# Substitutions in a minibinder against DMP19

The target is a bacterial protein containing the C-terminal domain of the DNA mimic DMP19.

Target sequence: MAQNYPDSFDAVSDRVDSIGFDALSEKEQAIYTIWWLEAEVNNGGFHQYFWNSAGDNAAVALKSLKDIGATQTASLLQQAVNIAFNGKLPESREDRQIQLEIEEESKFEKLGELDFEFYEYSENFYELLDDYVAE

Starting binder sequence: MSLDERRARRFFQEQFLGYYEAYKAGEPFSPRQIFVIRQDLRENAEYVPYFSEEQRKEYDEFLEYLRRQ

Structure prediction before any mutation:
């Protein structure tokens, strides 16, 4: 378990508000995007993650998961992108919402299977993130 | 059903209702959960005009609860 997980995110979130996401370091981007990925998927699955603004940073979240060595979680996110968007993340939230509505019931079912795998927390990605940030 | 009405129904059923039911059950939200919930509701506020009268009452009740947190 990451001991300072909430404090690290709060500081990074404040920096996003002041200087914007793109100005964050790679470590800060990993903290921010993985936190939002976990928060939204835990609350409403990959469908909620992609529907909400957290999904704007899905490509960075995927890169960050790979960078910290969270390969199982990265694989789940990649599979979710394949299901929802045929492997190509749309450029905007509105375009993501349009794509999610295509074959919506089938996408809900398939994404739900990935949600259940995510909820197992078989990979301790917060521990991996803490190790990565401490490096 | 218009696109906006369909999106409002989805937001209500798939995001809002889970939060509302937890609130009605008396389960406390942590400060981090409040932060996420406020952001999610803010991002989807454009769909609120398309809520039914009953949905709008539940939404307004929950917003009042969140205001006091």
């Amino acid at each position: 378990m990451a001991q300072n997980y909430p404090d690290s995110f709060d500081a990074v979130s404040d920096r996003v508000d002041s200087i914007g996401f793109d100005a964050l370091s790679e470590k800060e981007q990993a903290i921010y995007t993985i936190w939002w990925l976990e928060a939204e998927v835990n609350n409403g699955g990959f469908h909620q993650y992609f529907w909400n603004s957290a999904g704007d940073n899905a490509a960075v979240a995927l890169k960050s998961l790979k960078d910290i060595g969270a390969t199982q979680t990265a694989s789940l996110l990649q599979q979710a992108v394949n299901i929802a968007f045929n492997g190509k993340l749309p450029e905007s939230r509105e375009d993501r919402q349009i794509q999610l509505e295509i074959e919506e019931e089938s996408k809900f079912e398939k994404l739900g299977e990935l949600d259940f795998e995510f909820y197992e927390y078989s990979e301790n990605f917060y521990e991996l993130l803490d190790d990565y940030v401490a490096e | 059903m218009s696109l906006d009405e369909r999106r409002a129904r989805r937001f209500f059923q798939e995001q809002f209702l889970g939060y509302y039911e937890a609130y009605k059950a008396g389960e406390p939200f942590s400060p981090r959960q409040i932060f996420v919930i406020r952001q999610d509701l803010r991002e989807n506020a454009e769909y609120v005009p398309y809520f039914s009268e009953e949905q709008r009452k539940e939404y307004d009740e929950f917003l009042e609860y969140l205001r006091r947190q």

Every complex described here is a computed model, and every binding outcome is a prediction drawn from those models rather than a measurement.

1. What do E14W and F35W do to the starting design, our first template? The binder's Glu14, in helix 1, rests against target Phe108, while its Phe35, in helix 2, meets target Phe9, Trp35 and Trp36. The pair is predicted to bind more weakly. Both tryptophans keep the old partners, and binder Trp14 also reaches target His47, Glu104 and Glu105. However, binder Arg7 loses its salt bridge to target Glu101, so the added bulk may disturb the fit elsewhere.

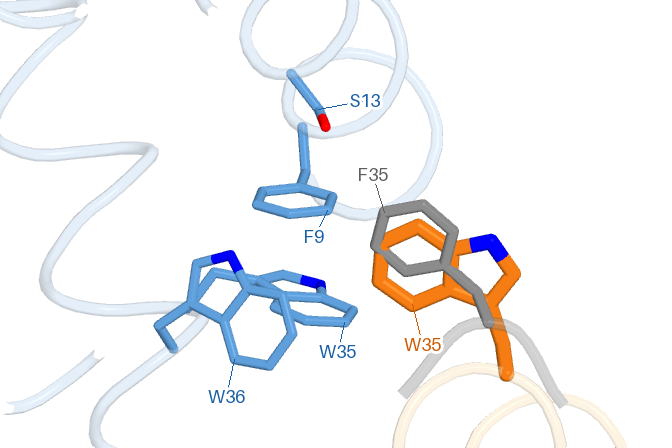
F35W beside target Phe9, Trp35 and Trp36, with the old side chain in gray, the new one in orange and target residues in blue. The close-ups each come from a single predicted structure, whose polar contacts are dashed; the text goes by what most predictions agree on, which may be fewer bonds.

2. How do R32M and N44Y fare in helix 2? Binder Arg32 lies against target Trp35, and binder Asn44 hydrogen-bonds to target Trp51, Asn52 and Arg93. Predicted affinity falls. Met32 adds a contact with target Ala39, but Tyr44 gives up the bond to Trp51, and helix 1 loses some packing. A large ring may fit poorly where a compact amide sat, though either substitution could be responsible.

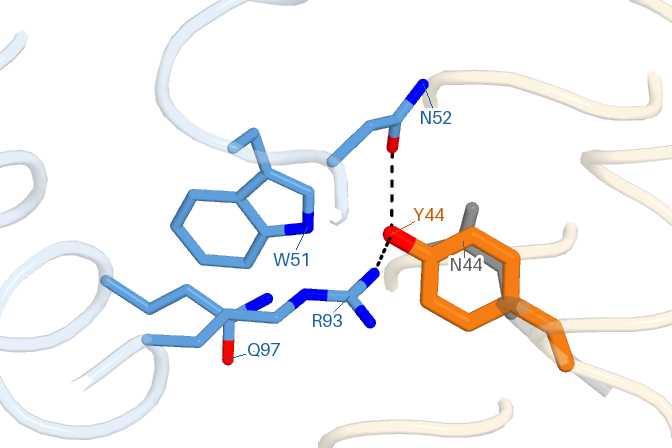
N44Y with target Trp51, Asn52 and Arg93.

3. What about Q15E with F35I? Binder Gln15 touches target Gln48 and hydrogen-bonds to Asn52, while binder Phe35 sits among the target's aromatic rings. The predicted effect is negative, and the starting design remains the template. Glu15 keeps the glutamine's contacts, but Ile35 no longer reaches target Phe9. Reduced aromatic packing or an extra negative charge facing an acidic target could account for the result.

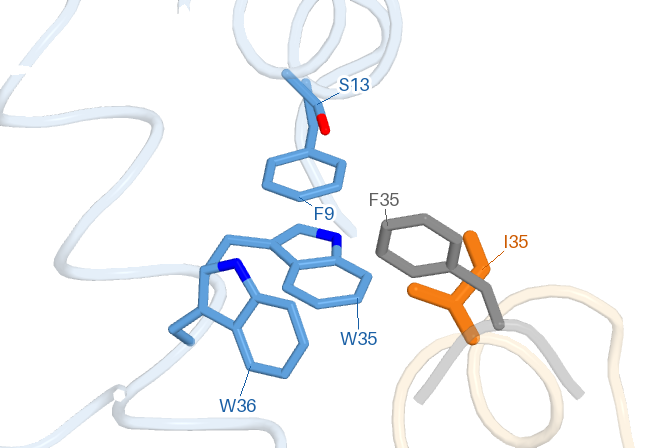
F35I with target Phe9, Trp35 and Trp36.

4. What happens with E14V and E43V? Binder Glu14 touches target Phe108. Binder Glu43 lies near the like-charged target Glu40 and hydrogen-bonds to both the side chain and backbone of target Ser53. By the model, this variant is far less likely to bind. Val14 still touches Phe108, and Val43 keeps a backbone bond to target Arg93, but the Ser53 bonds vanish. Their loss may outweigh any relief from repulsion, and valine also favors helices less than glutamate does.

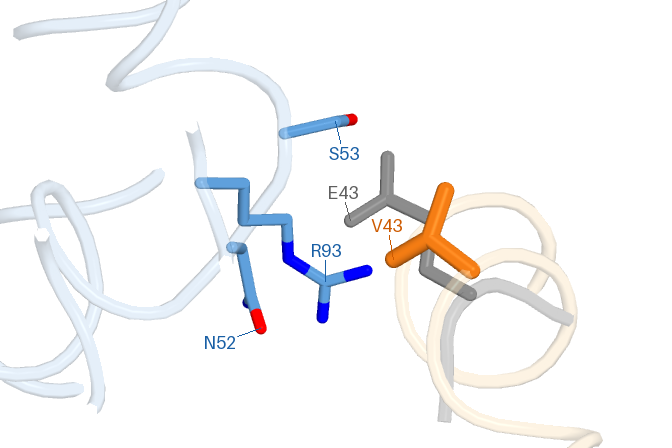
E43V with target Asn52, Ser53 and Arg93.

5. What does Y19Q do alone? Binder Tyr19, in helix 1, leans on target Asn43 and hydrogen-bonds to it and to Gln48. The variant is predicted to bind more tightly and becomes the template. Gln19 only grazes Asn43, so the contacts do not explain the gain. Perhaps the smaller side chain lets the helices settle more comfortably on the target.

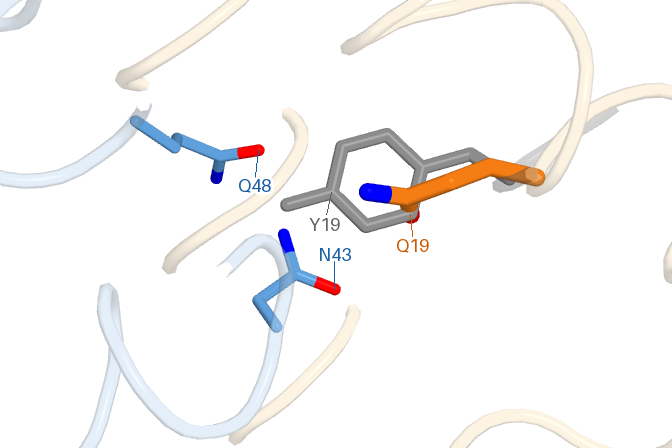
Y19Q with target Asn43 and Gln48.

6. How does the template respond to F11W and Q39H? Binder Phe11, in helix 1, has no consistent target partner, and binder Gln39, in helix 2, touches target Trp36. Predicted affinity rises, so both substitutions are carried forward. Trp11 also lacks a steady partner here, while His39 stays against Trp36, where a ring may pack well. Binder Arg10 now reaches target Trp51, and binder Val36 moves from target Trp35 and Trp36 to Ala39 and Asn43. This shift may help, but neither substitution can be credited alone.

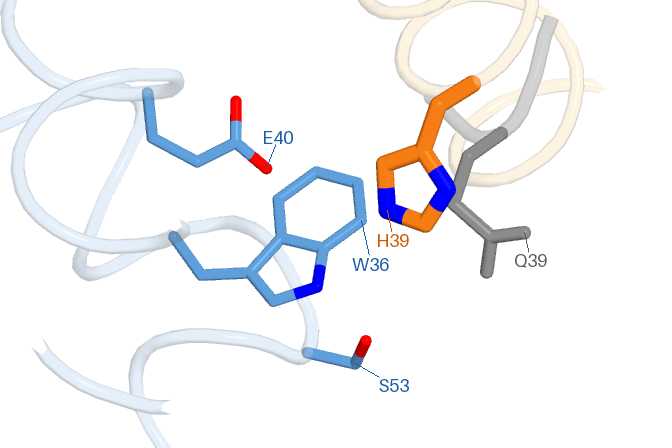
Q39H with target Trp36, Glu40 and Ser53.

7. What comes of exchanging arginines for lysines with R7K and R32K? Binder Arg7, in helix 1, lies against target Trp51 and forms salt bridges with Glu94 and Glu101. Binder Arg32 touches target Tyr5 and Trp35. The combination is predicted to be damaging. Lys7 trades its salt bridges for a hydrogen bond to target Gln97. Lys32 leaves Tyr5 but gains a salt bridge to target Glu38 and a hydrogen bond to Tyr126. With gains and losses at both sites, the cause is unclear.

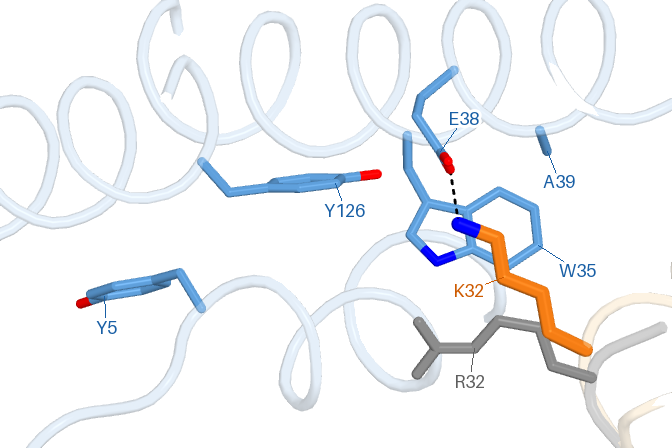
R32K with target Tyr5, Trp35, Glu38, Ala39 and Tyr126.

8. What is the effect of E14P? Binder Glu14 sits within helix 1, against target Phe108. Predicted affinity falls sharply. Pro14 still touches Phe108, so the likelier problem is the backbone. Proline lacks the amide hydrogen that a helix needs for its internal bonding, and it may distort the stretch that presents the binder's arginines to the target.

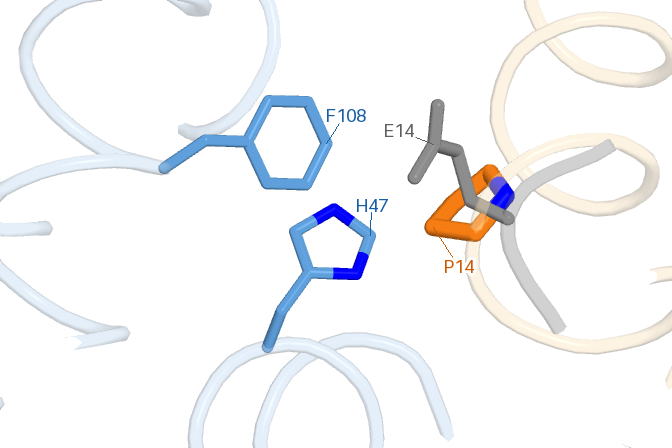
E14P with target His47 and Phe108.

9. Where do Q15H and E43Q lead? Binder Gln15 touches target Gln48, while binder Glu43 touches target Asn52 and hydrogen-bonds to Ser53 and Arg93. The variant is predicted to bind more weakly. His15 adds a contact with target Trp51, and Gln43 preserves the glutamate's bonds, so the contacts offer little explanation. A neutral amide may accept hydrogen bonds less strongly than a carboxylate, or histidine may fit less well.

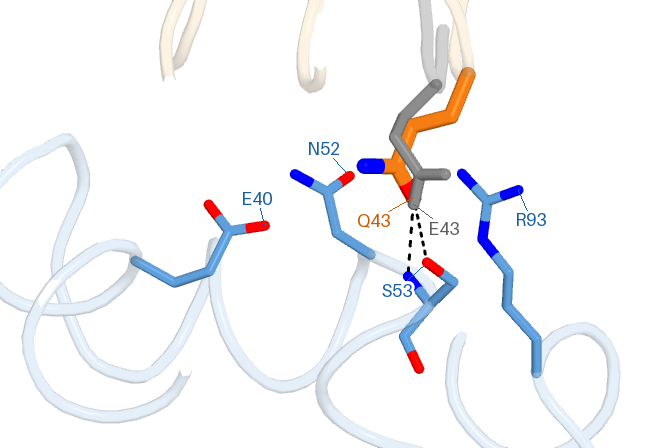
E43Q with target Glu40, Asn52, Ser53 and Arg93.

10. What if F35I is paired with Y47K? In helix 2, binder Phe35 rests on target Trp35 and Trp36, and binder Tyr47 on target Trp51. The predicted effect is strongly negative. Ile35 loses Trp36, Lys47 hardly reaches Trp51, and binder Arg10 also slips off Trp51. Removing aromatic packing at separate places along the helix plausibly loosens the whole interface.

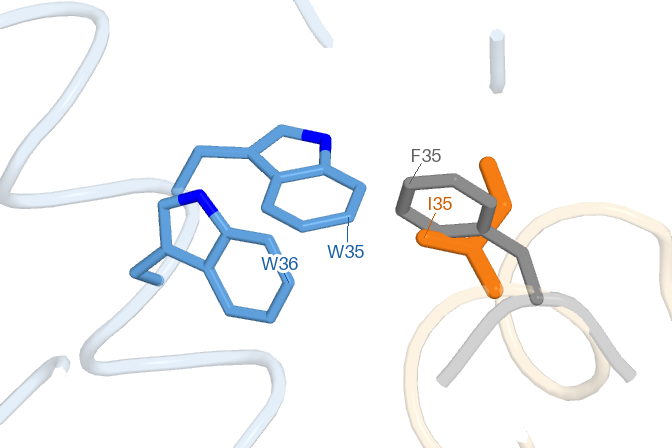
F35I with target Trp35 and Trp36.

11. How do R10F and N44M play out? Binder Arg10, in helix 1, touches target Trp51 and Phe108 and forms a salt bridge with Glu104. Binder Asn44 hydrogen-bonds to target Trp51 and Asn52. The model makes this variant much less likely to bind. Phe10 fits among target His47, Trp51, Glu104 and Phe108 but cannot form the salt bridge, and Met44 merely touches Asn52. The lost polar interactions probably matter, and this round and round 2 share the removal of Asn44.

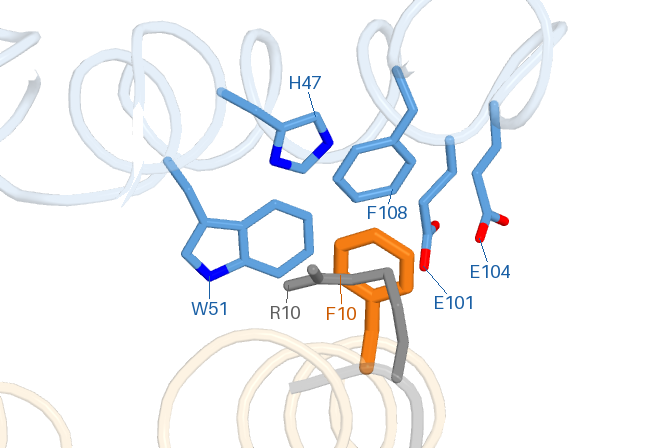
R10F with target His47, Trp51, Glu101, Glu104 and Phe108.

12. What follows from R7Q and H39A? Binder Arg7 pairs with target Glu94 and Glu101, and binder His39 lies against target Trp36. The pair is predicted to be very damaging, so the round 6 design is still the template. Gln7 touches target Trp51 and Glu101 without forming salt bridges, and Ala39 is almost out of reach of Trp36. Losing the positive charge, the ring or both could explain the drop.

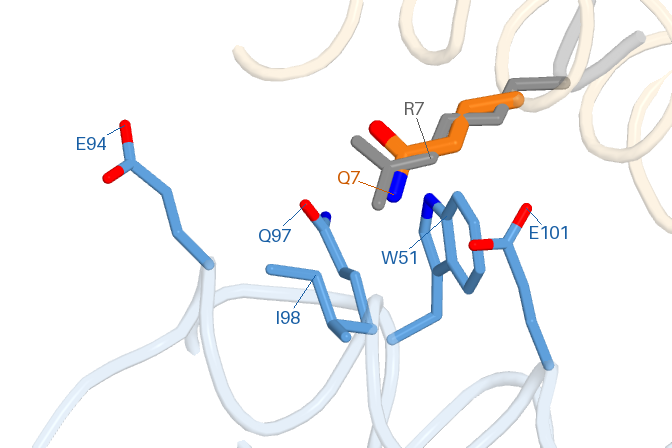
R7Q with target Trp51, Glu94 and Glu101.

13. How does R7K behave alongside E14M? Binder Arg7 contacts target Trp51, Glu94 and Glu101, and binder Glu14 touches target Phe108. The pair is predicted to be advantageous and joins the template. Lys7 keeps Trp51 and the salt bridge to Glu94 and adds a hydrogen bond to target Gln97. Met14 spans target His47 and Phe108, and binder Leu3 now meets target Ile98. Flexible, helix-friendly methionine may suit these rings better than the other residues tried at 14. R7K also appeared in round 7, which hints that its partner matters, though no variant isolates either substitution.

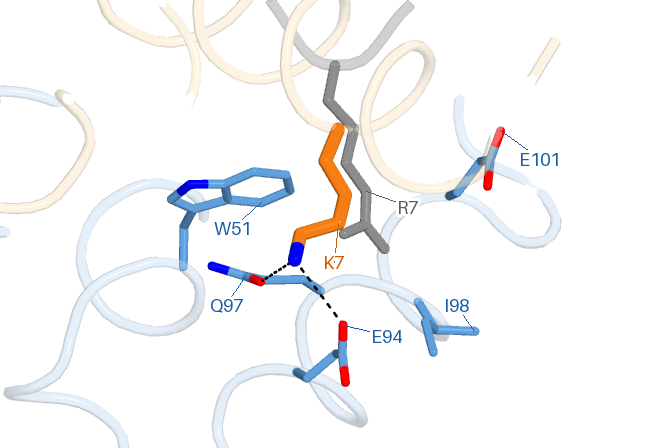
R7K with target Trp51, Glu94, Gln97 and Glu101.

14. What do the larger side chains of N44R and Y47W bring? Binder Asn44 hydrogen-bonds to target Trp51, Asn52 and Arg93, and binder Tyr47 rests against Trp51. The variant is predicted to bind far more weakly. Trp47 keeps its contact, but Arg44 bonds only to Asn52 and puts a positive charge beside Arg93. Repulsion and lost hydrogen bonds are plausible causes, although Asn44 has only been replaced alongside other substitutions.

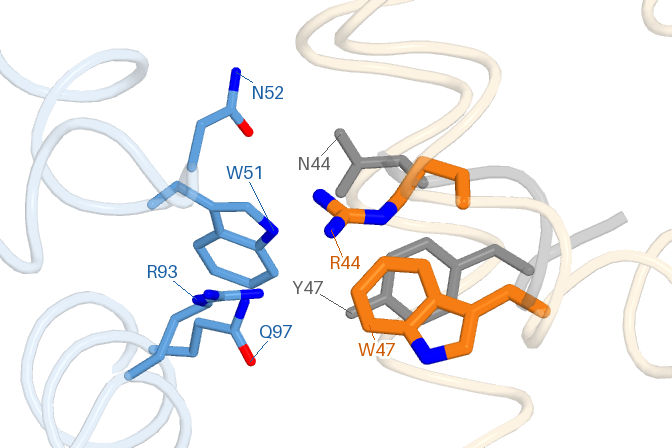
N44R and Y47W with target Trp51, Asn52 and Arg93.

15. What does R6L change? Binder Arg6, near the start of helix 1, now lies against target Glu101 and forms a salt bridge with it. The predicted effect is negative. Leu6 makes only marginal contact with Glu101. Binder Arg10 picks up that salt bridge but loses its hold on target His47. This single substitution suggests that a positive charge at 6 serves Glu101 and leaves Arg10 free for other partners.

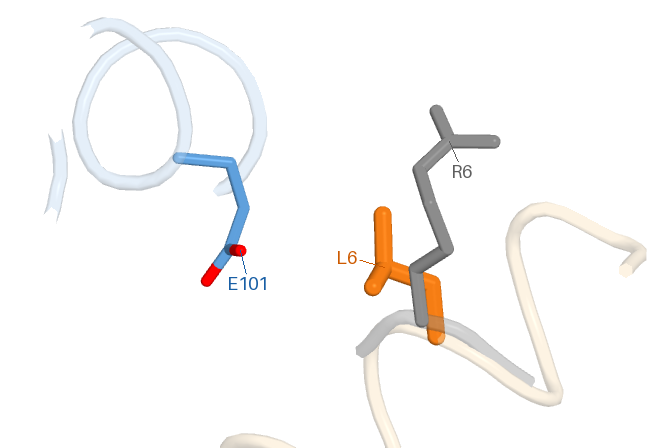
R6L with target Glu101.

16. What is the result of R10Y with Y47I? Binder Arg10 hydrogen-bonds to target His47 and the Leu100 backbone, touches Trp51 and Glu101, and pairs with Glu104. Binder Tyr47 touches target Trp51. The pair is predicted to be tolerated, with affinity about unchanged, and the template stays as it is. Tyr10 lies against Trp51, Leu100, Glu101 and Glu104, Ile47 has no lasting target contact, and binder Arg9 gains a salt bridge to Glu101. These contacts may offset the losses, so neither Arg10 nor Tyr47 looks indispensable.

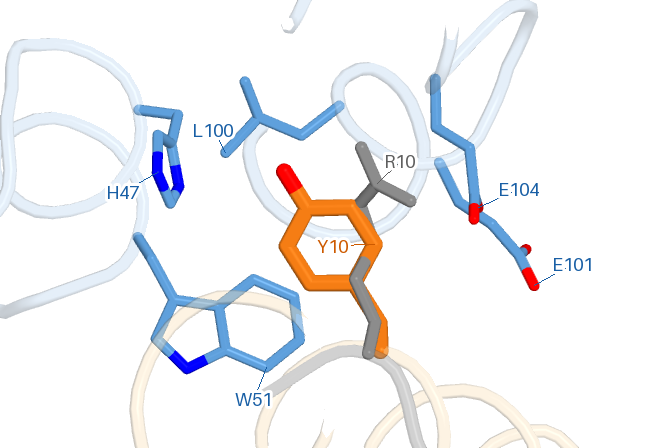
R10Y with target His47, Trp51, Leu100, Glu101 and Glu104.

The best design overall is the round 13 template, which carries R7K, F11W, E14M, Y19Q and Q39H. It is predicted to bind far more tightly than the starting design, and its modeled interface is confident.

Final binder sequence: MSLDERKARRWFQMQFLGQYEAYKAGEPFSPRQIFVIRHDLRENAEYVPYFSEEQRKEYDEFLEYLRRQ

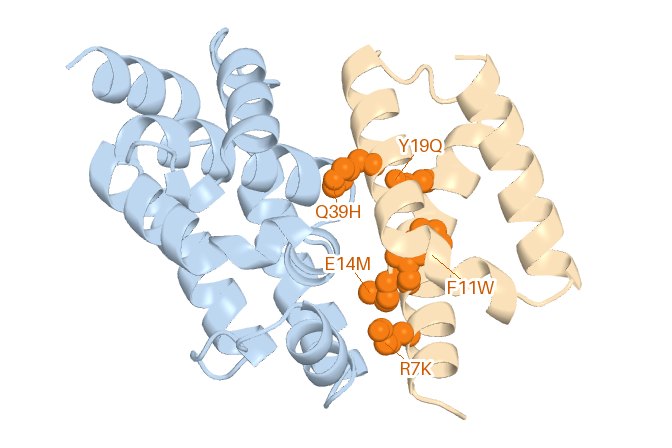
The final complex, with the target in pale blue, the binder in pale orange and the side chains that differ from the start as orange spheres.

Along binder helix 1, the predictions favor positive charge facing the target's acidic patch: Arg6 for Glu101, Lys7 for Glu94 and Arg10 for Glu104, although an aromatic at 10 can be tolerated. They also favor Met14 against target His47 and Phe108, and Trp11, which ends up against target Trp51. Glutamine is the preferred residue at 15, and beats tyrosine at 19, where it hydrogen-bonds to target Asn43 in the final model.

Along binder helix 2, the predictions favor Arg32 near target Trp35 and Glu38, with the rings of Phe35 and His39 against the target's Trp35 and Trp36 patch. Further on, they favor precise polar partners: Glu43 for target Ser53, and compact Asn44 for target Trp51, Asn52 and Arg93. Binder position 47 appears less demanding.

The predictions argue against proline within helix 1, loss of the positive charge at 6 or 7, smaller side chains at 35 or 39, and bulky, nonpolar or positive replacements at 43 and 44 of the kinds tried here. Most of these lessons come from paired substitutions, so the evidence for individual positions is firmest at 6, 14 and 19.